Designing a minibinder against a bacterial NlpC/P60 protein

The target was a bacterial protein with an NlpC/P60 domain, a fold common among enzymes that cut cell wall peptides.

Target sequence: MNRFKRYIAMAALASFISAGSAMTSMASTKVTKNTAAWVEEAKKQEEEAKAAEEAKAAEEAAAAAAAEAAAAQKASVRQQVVDYALSFVGGRYVWGGTDPHSGADCSGFTRYILSHAGGVSISRSSAEQAGEGRTVTADSMQPGDLLFYSKGGGVNHVAMYIGNGQVVHASSSKTGIIVSAWNYRTPVRIASYLN

The starting binder, 86 residues long: MSIYEELDEAVDAYFENPSPEAVAAVIAVAERILAETEEEFEEEEDEDTENLIANLRGPIAHLKAGKPSNSVWDYLINLPLDHEEQ

Predicted starting complex, target first:
Amino acid sequence: MNRFKRYIAMAALASFISAGSAMTSMASTKVTKNTAAWVEEAKKQEEEAKAAEEAKAAEEAAAAAAAEAAAAQKASVRQQVVDYALSFVGGRYVWGGTDPHSGADCSGFTRYILSHAGGVSISRSSAEQAGEGRTVTADSMQPGDLLFYSKGGGVNHVAMYIGNGQVVHASSSKTGIIVSAWNYRTPVRIASYLN
Amino acid sequence: MSIYEELDEAVDAYFENPSPEAVAAVIAVAERILAETEEEFEEEEDEDTENLIANLRGPIAHLKAGKPSNSVWDYLINLPLDHEEQ
Repeated sequence: MNRFKRYIAMAALASFISAGSAMTSMASTKVTKNTAAWVEEAKKQEEEAKAAEEAKAAEEAAAAAAAEAAAAQKASVRQQVVDYALSFVGGRYVWGGTDPHSGADCSGFTRYILSHAGGVSISRSSAEQAGEGRTVTADSMQPGDLLFYSKGGGVNHVAMYIGNGQVVHASSSKTGIIVSAWNYRTPVRIASYLN
Repeated sequence: MSIYEELDEAVDAYFENPSPEAVAAVIAVAERILAETEEEFEEEEDEDTENLIANLRGPIAHLKAGKPSNSVWDYLINLPLDHEEQ
């Protein structure tokens, strides 16, 4: 298929008519028939090219709609993760605990929530969890992302971002599972584990 | 100064200058918290007090064994921070 024919039909019509004064006088009937056939072929090619442009635009629109639907699904999963985490607020901190129904520590809580609501398995300790995610910044963190804290000697605490500048975490045996400001301590790493 | 502020200071001193003496100071404060909490439990048996007792014993034992992991320090760092508001 010749992408060239659309352009040539417009220029060729003008060129054949203008440049073909002498040619028309010598073989005008045959040249005129060949020019008319070229014009019809060029119109056909132009219609095909418009159809191809429309098909490409429709394909791009479908891809954009699919991307929007995928983004909405990702936001829904993150909301489910956060809602599940928040359902445990008021629950107990248990040192070494892995299940917030009976009590969890900071990394046992995040591991439990991500596996049960997020479909993602992460390591047991906060230090290991910190090494597994994709780095994000405070400006780009989303609900369900994890914030890691340290006093020295490496990462020693983890909390889950819930939006609006807040985290949920199993904080200590005094307070249990609570909501705090994301920066109640300065995080040393923020990472994402969800899409 | 509260006993939780004493714990926070002992933990800070350890991270500034690790030594057997600094670990012993952390243990000493944590054991005092445990003993006071056990007295509270004897006076009124509630689940929150019982939970605090249970949570203190593991970290103290690990410090005494010379095996403090990040989970021991996680607990001992956050415990006094949560009590600062009281």

The site on the target combined an aromatic loop, R92 to W95, with a polar surface around N156, H157 and S171 to T175, and the positive side chains of K151, K174 and R185. The binder met it mainly with its third and fourth helices. All structures and outcomes here came from computer models of the two proteins together, and none was measured. Each mutant carried one substitution and was compared with the baseline, the best design up to that point.

P59K was a far poorer predicted binder. The binder's P59, in the third helix, had rested against the target's W95, and with lysine the complex could not be modelled reliably. A compact ring probably suited the tryptophan better than a long, charged chain.

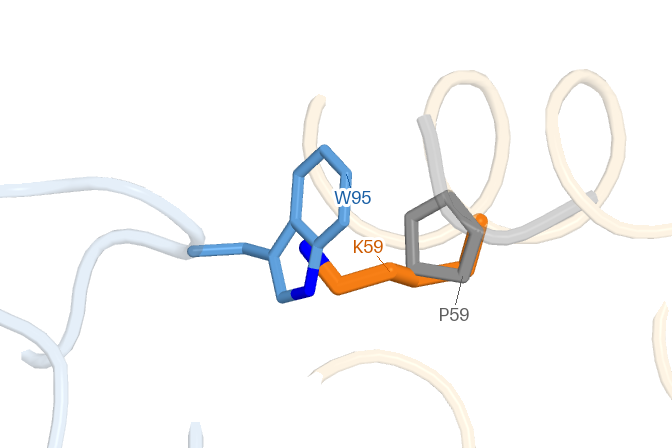
P59K overlaid on the earlier pose near target W95, with the old side chain gray, the new one orange and target residues blue. Here and below, any dashes link polar atoms that lie close in one sampled model; the discussion ignores those that don't recur across predictions.

H83Y ranked higher and became the baseline. In the binder's tail, histidine and tyrosine both lay against the target's K174, so the contacts alone did not explain the gain. The larger ring may have covered more of the lysine's hydrocarbon stem.

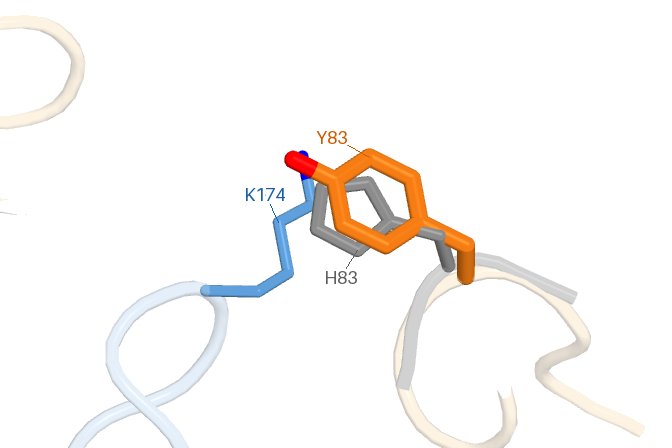
H83Y beside target K174.

With N55W, the modelled interface deteriorated sharply. From the third helix, the binder's N55 had hydrogen-bonded to the backbone of target Y93 and W95 while touching V94 and S173. Tryptophan gave no dependable pose, presumably because it was too bulky and could not reproduce the amide's bonds.

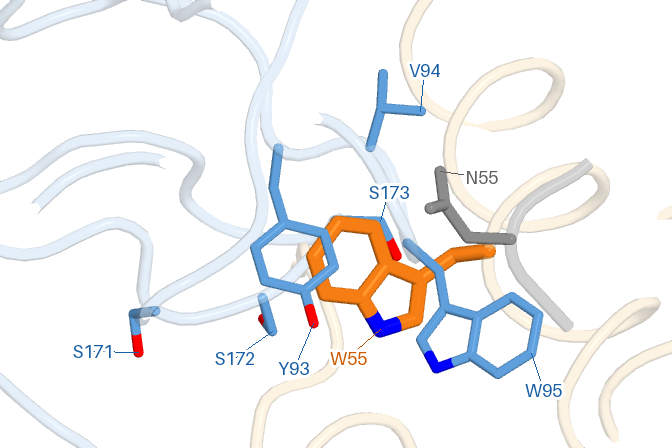
N55W overlaid on the earlier pose, among target Y93 to W95 and S171 to S173.

L79F underperformed badly in silico. The leucine, in the binder's fourth helix, had sat against target S172, which phenylalanine only grazed. Other contacts shifted, and binder D74 lost a hydrogen bond to target Y93. Leucine's shape may have helped seat this helix.

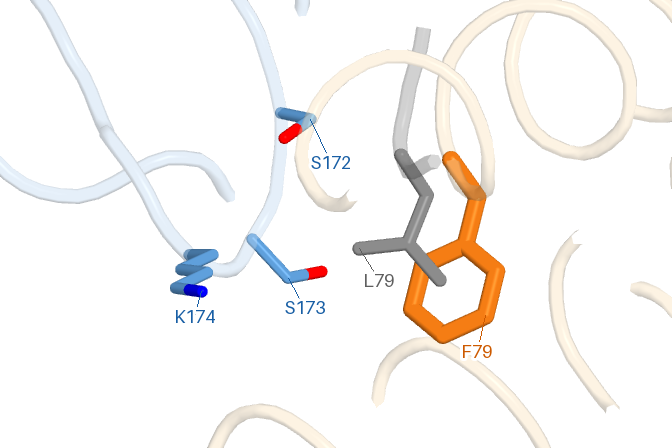
L79F near target S172, S173 and K174.

G58W ranked far lower. The binder's glycine, in the third helix, had only brushed target W95, and the mutant had no trustworthy placement. That slight contact probably did not mean there was room for a large side chain.

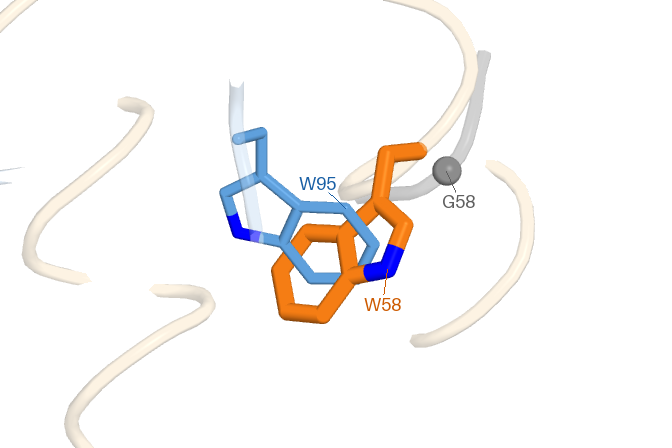
G58W overlaid on the earlier pose beside target W95.

S71V was also a much poorer predicted binder. Valine, in the fourth helix, kept serine's contact with target W95 and its backbone hydrogen bond to that residue. Elsewhere, binder N70 lost its bond to target S126, and contacts with target R92 and K151 slipped. The branched side chain may have nudged the helix, though the local contacts showed no cause.

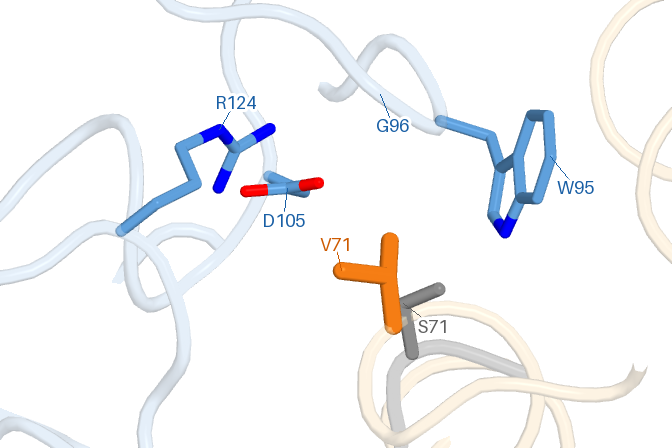
S71V with target W95, G96, D105 and R124.

N55D made the modelled interface deteriorate markedly. Aspartate kept the hydrogen bond to the backbone of target W95 but lost the bond to Y93 and the contact with V94. Asparagine can both donate and accept hydrogen bonds, whereas aspartate's charged side chain only accepts. Taken with N55W, this suggested that the position needed both small size and an amide.

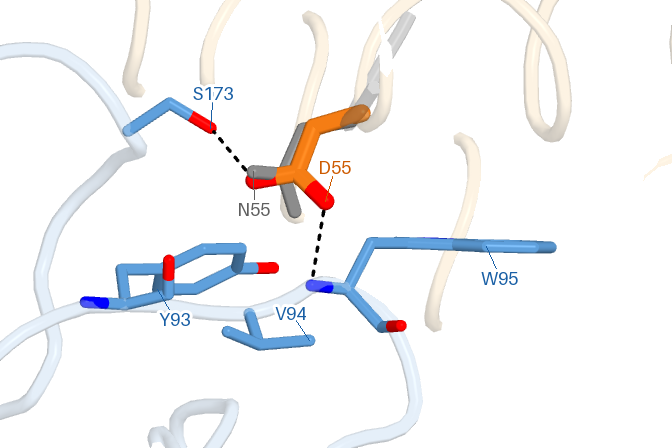
N55D against target Y93, V94, W95 and S173.

N78E outperformed the baseline in silico and replaced it, carrying H83Y along. The asparagine, in the fourth helix, had hydrogen-bonded to target H157. Glutamate gave up that bond but still touched H157, and it reached on to a hydrogen bond with target Y184 and a salt bridge with R185. Length and negative charge probably both helped. Binder Y83 now lay against target I178 and S180, and binder Y4 met target K174, while binder D82 lost bonds to target S171 and S172.

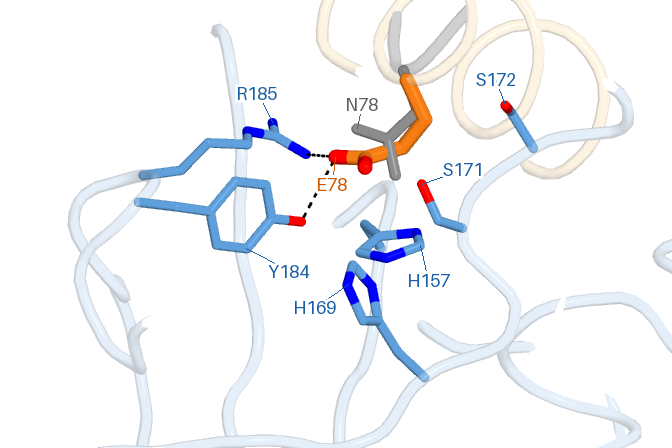
N78E with target H157, Y184, R185 and their neighbors.

D74L ranked far below this new baseline. From the fourth helix, the binder's aspartate had hydrogen-bonded to target S126 and the backbone of H157, and touched N156. No reliable complex emerged with leucine, which is similar in shape but has no side-chain atoms able to make those bonds.

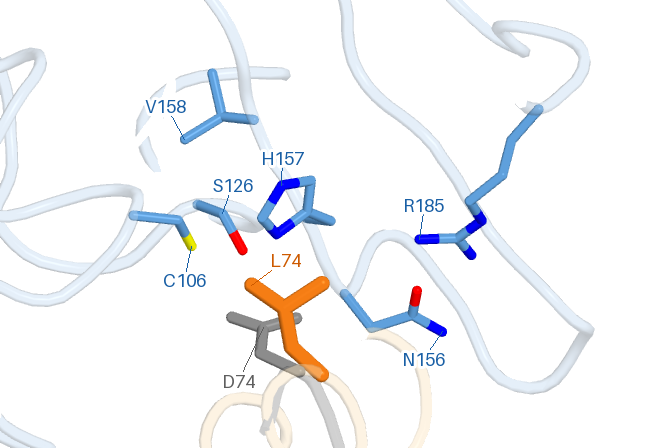
D74L overlaid on the earlier pose, with nearby target residues including S126, N156 and H157.

For L81E, predicted binding was much poorer. The leucine, late in the fourth helix, had leaned on target R185. Glutamate might have paired with that arginine, yet it made no lasting target contact, and binder Y83 lost target I178 and S180. Nonpolar contact with the arginine apparently mattered more here than another negative charge.

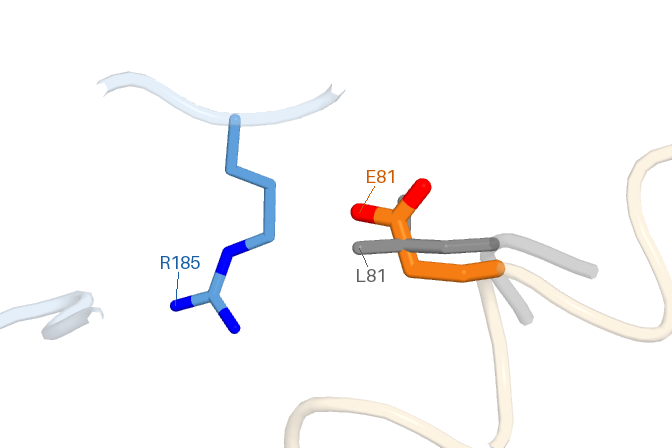
L81E near target R185.

N70Q ranked lower. The binder's N70, early in the fourth helix, had hydrogen-bonded to target S126 and the backbone of V155. Glutamine merely skimmed target G153 and V155. Its extra carbon probably carried the same amide out of bonding position.

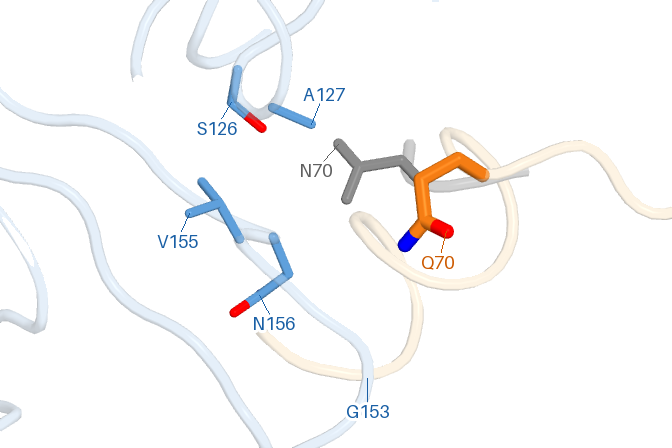
N70Q among target S126, A127, G153, V155 and N156.

I77P underperformed severely in silico. The binder's isoleucine had nestled against target K151 and N156, and the mutant could not be placed with confidence. Proline lacks a backbone NH and likely distorted the fourth helix, besides removing the isoleucine's fit.

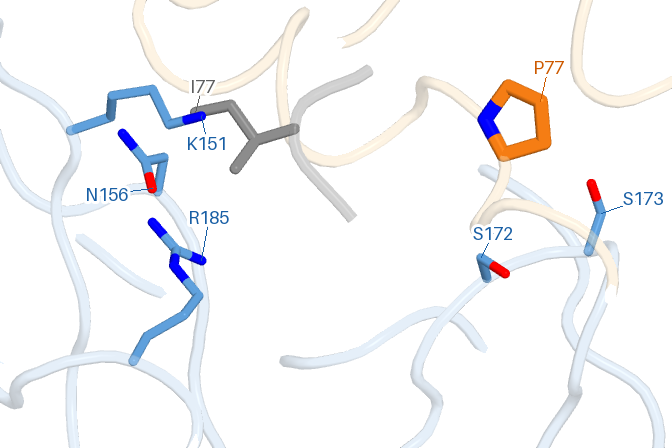
I77P overlaid on the earlier pose, with nearby target residues including K151 and N156.

The modelled interface deteriorated greatly with L79M. In this baseline the binder's leucine touched target K174, whereas methionine made only a glancing contact with S172. Binder Y4 also lost target K174, and binder Y83 moved from target I178 to K174. Neither a flexible chain nor the earlier aromatic ring seemed able to stand in for leucine's branched shape.

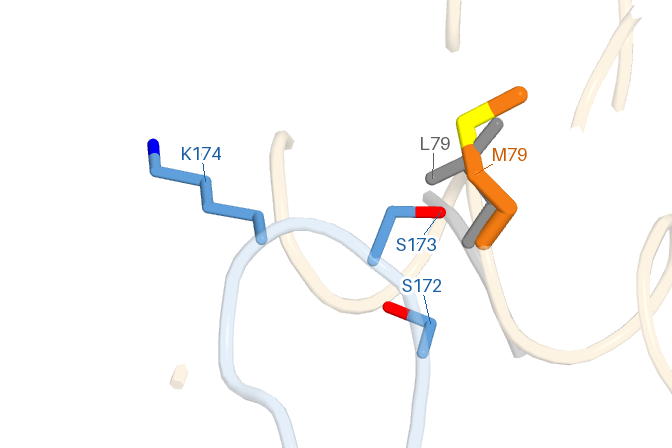
L79M near target S172, S173 and K174.

I77L was a far poorer predicted binder. Leucine touched target K151 and N156 just as isoleucine had, so the local contacts left the size of the drop unexplained. Farther away, binder N55 lost target V94 and binder Y83 lost target I178. With the proline result, this hinted that isoleucine's exact shape mattered.

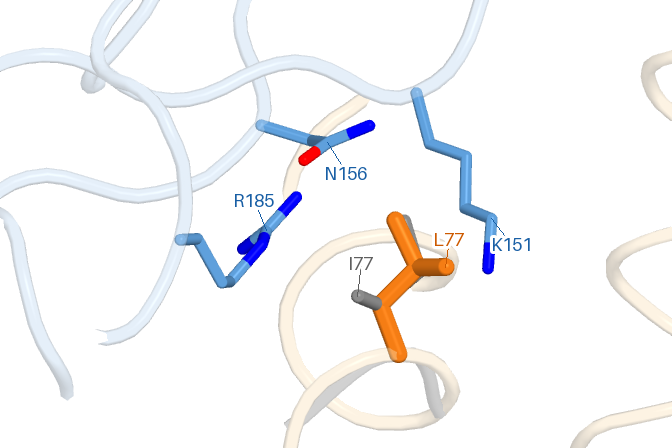
I77L with target K151, N156 and R185.

E78D ranked much lower. Aspartate kept the salt bridge to target R185 and hydrogen-bonded to H157, as the original asparagine had, but it did not reach Y184. Binder N70 also lost its bond to the backbone of target V155. Charge alone thus seemed insufficient, since both shorter residues missed Y184 and ranked below glutamate.

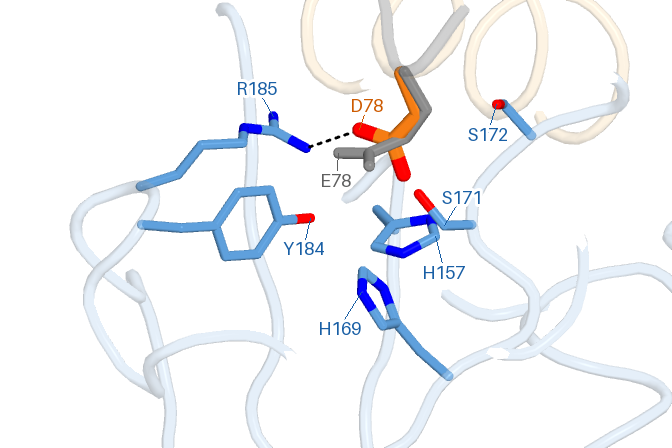
E78D with target H157, Y184, R185 and their neighbors.

P59I underperformed by a wide margin in silico. Isoleucine still lay against target W95, but binder N55 lost target V94, and other contacts rearranged. Since a nonpolar replacement fared badly, as the charged one had, proline's ring or its effect on the backbone was probably what counted.

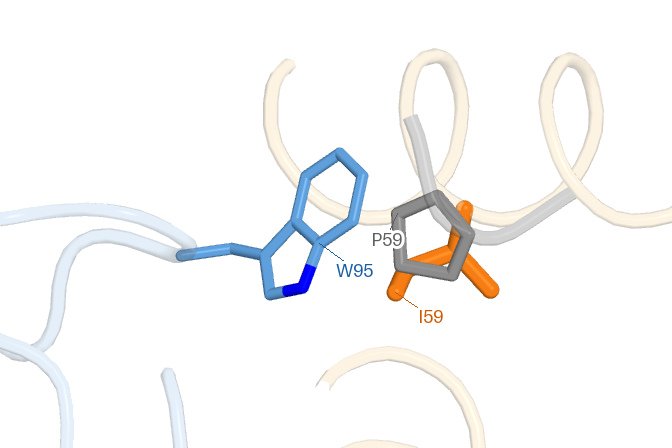
P59I beside target W95.

D82Y was a poorer predicted binder. In this baseline the aspartate, in the binder's tail, had no persistent target contact. Tyrosine spread across target T175, I178 and Y184 and hydrogen-bonded to S180, but binder Y83 lost I178 and S180. The neighboring tyrosines apparently competed for one patch.

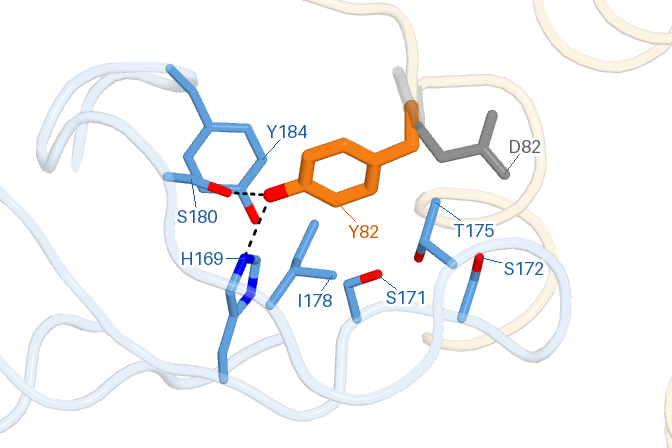
D82Y with nearby target residues including T175, I178, S180 and Y184.

The best design overall was H83Y/N78E, which ranked far higher than the start and had a confidently modelled interface.

Its sequence: MSIYEELDEAVDAYFENPSPEAVAAVIAVAERILAETEEEFEEEEDEDTENLIANLRGPIAHLKAGKPSNSVWDYLIELPLDYEEQ

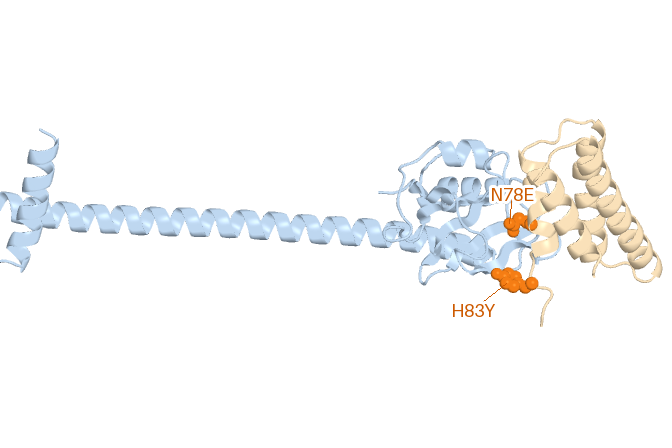
The final complex, with the target pale blue, the binder pale orange and the substituted side chains as orange spheres.

Taken together, the predictions favored a close fit around the target's W95 loop, with the binder offering an amide at N55, glycine at 58, proline at 59 and a small serine at 71. Along the fourth helix, they favored the short hydrogen-bonding side chains of N70 and D74 facing target S126, V155 and H157, and the branched nonpolar I77, L79 and L81 against target K151, K174 and R185. They also favored a glutamate at binder position 78, long enough to reach both target Y184 and R185, and a tyrosine at 83 near target I178 and S180. Salt bridges from binder D8 and D12 to target K151, and from binder E47 and D48 to target R92, were present in the final model but were never tested by substitution.

The models argued against bulk beside target W95, replacing the binder's hydrogen-bonding groups with nonpolar ones, proline within the fourth helix, and a second tyrosine competing in the tail. Even conservative changes of length or branching were costly in silico, so this site appeared to want exact shape as much as matching chemistry.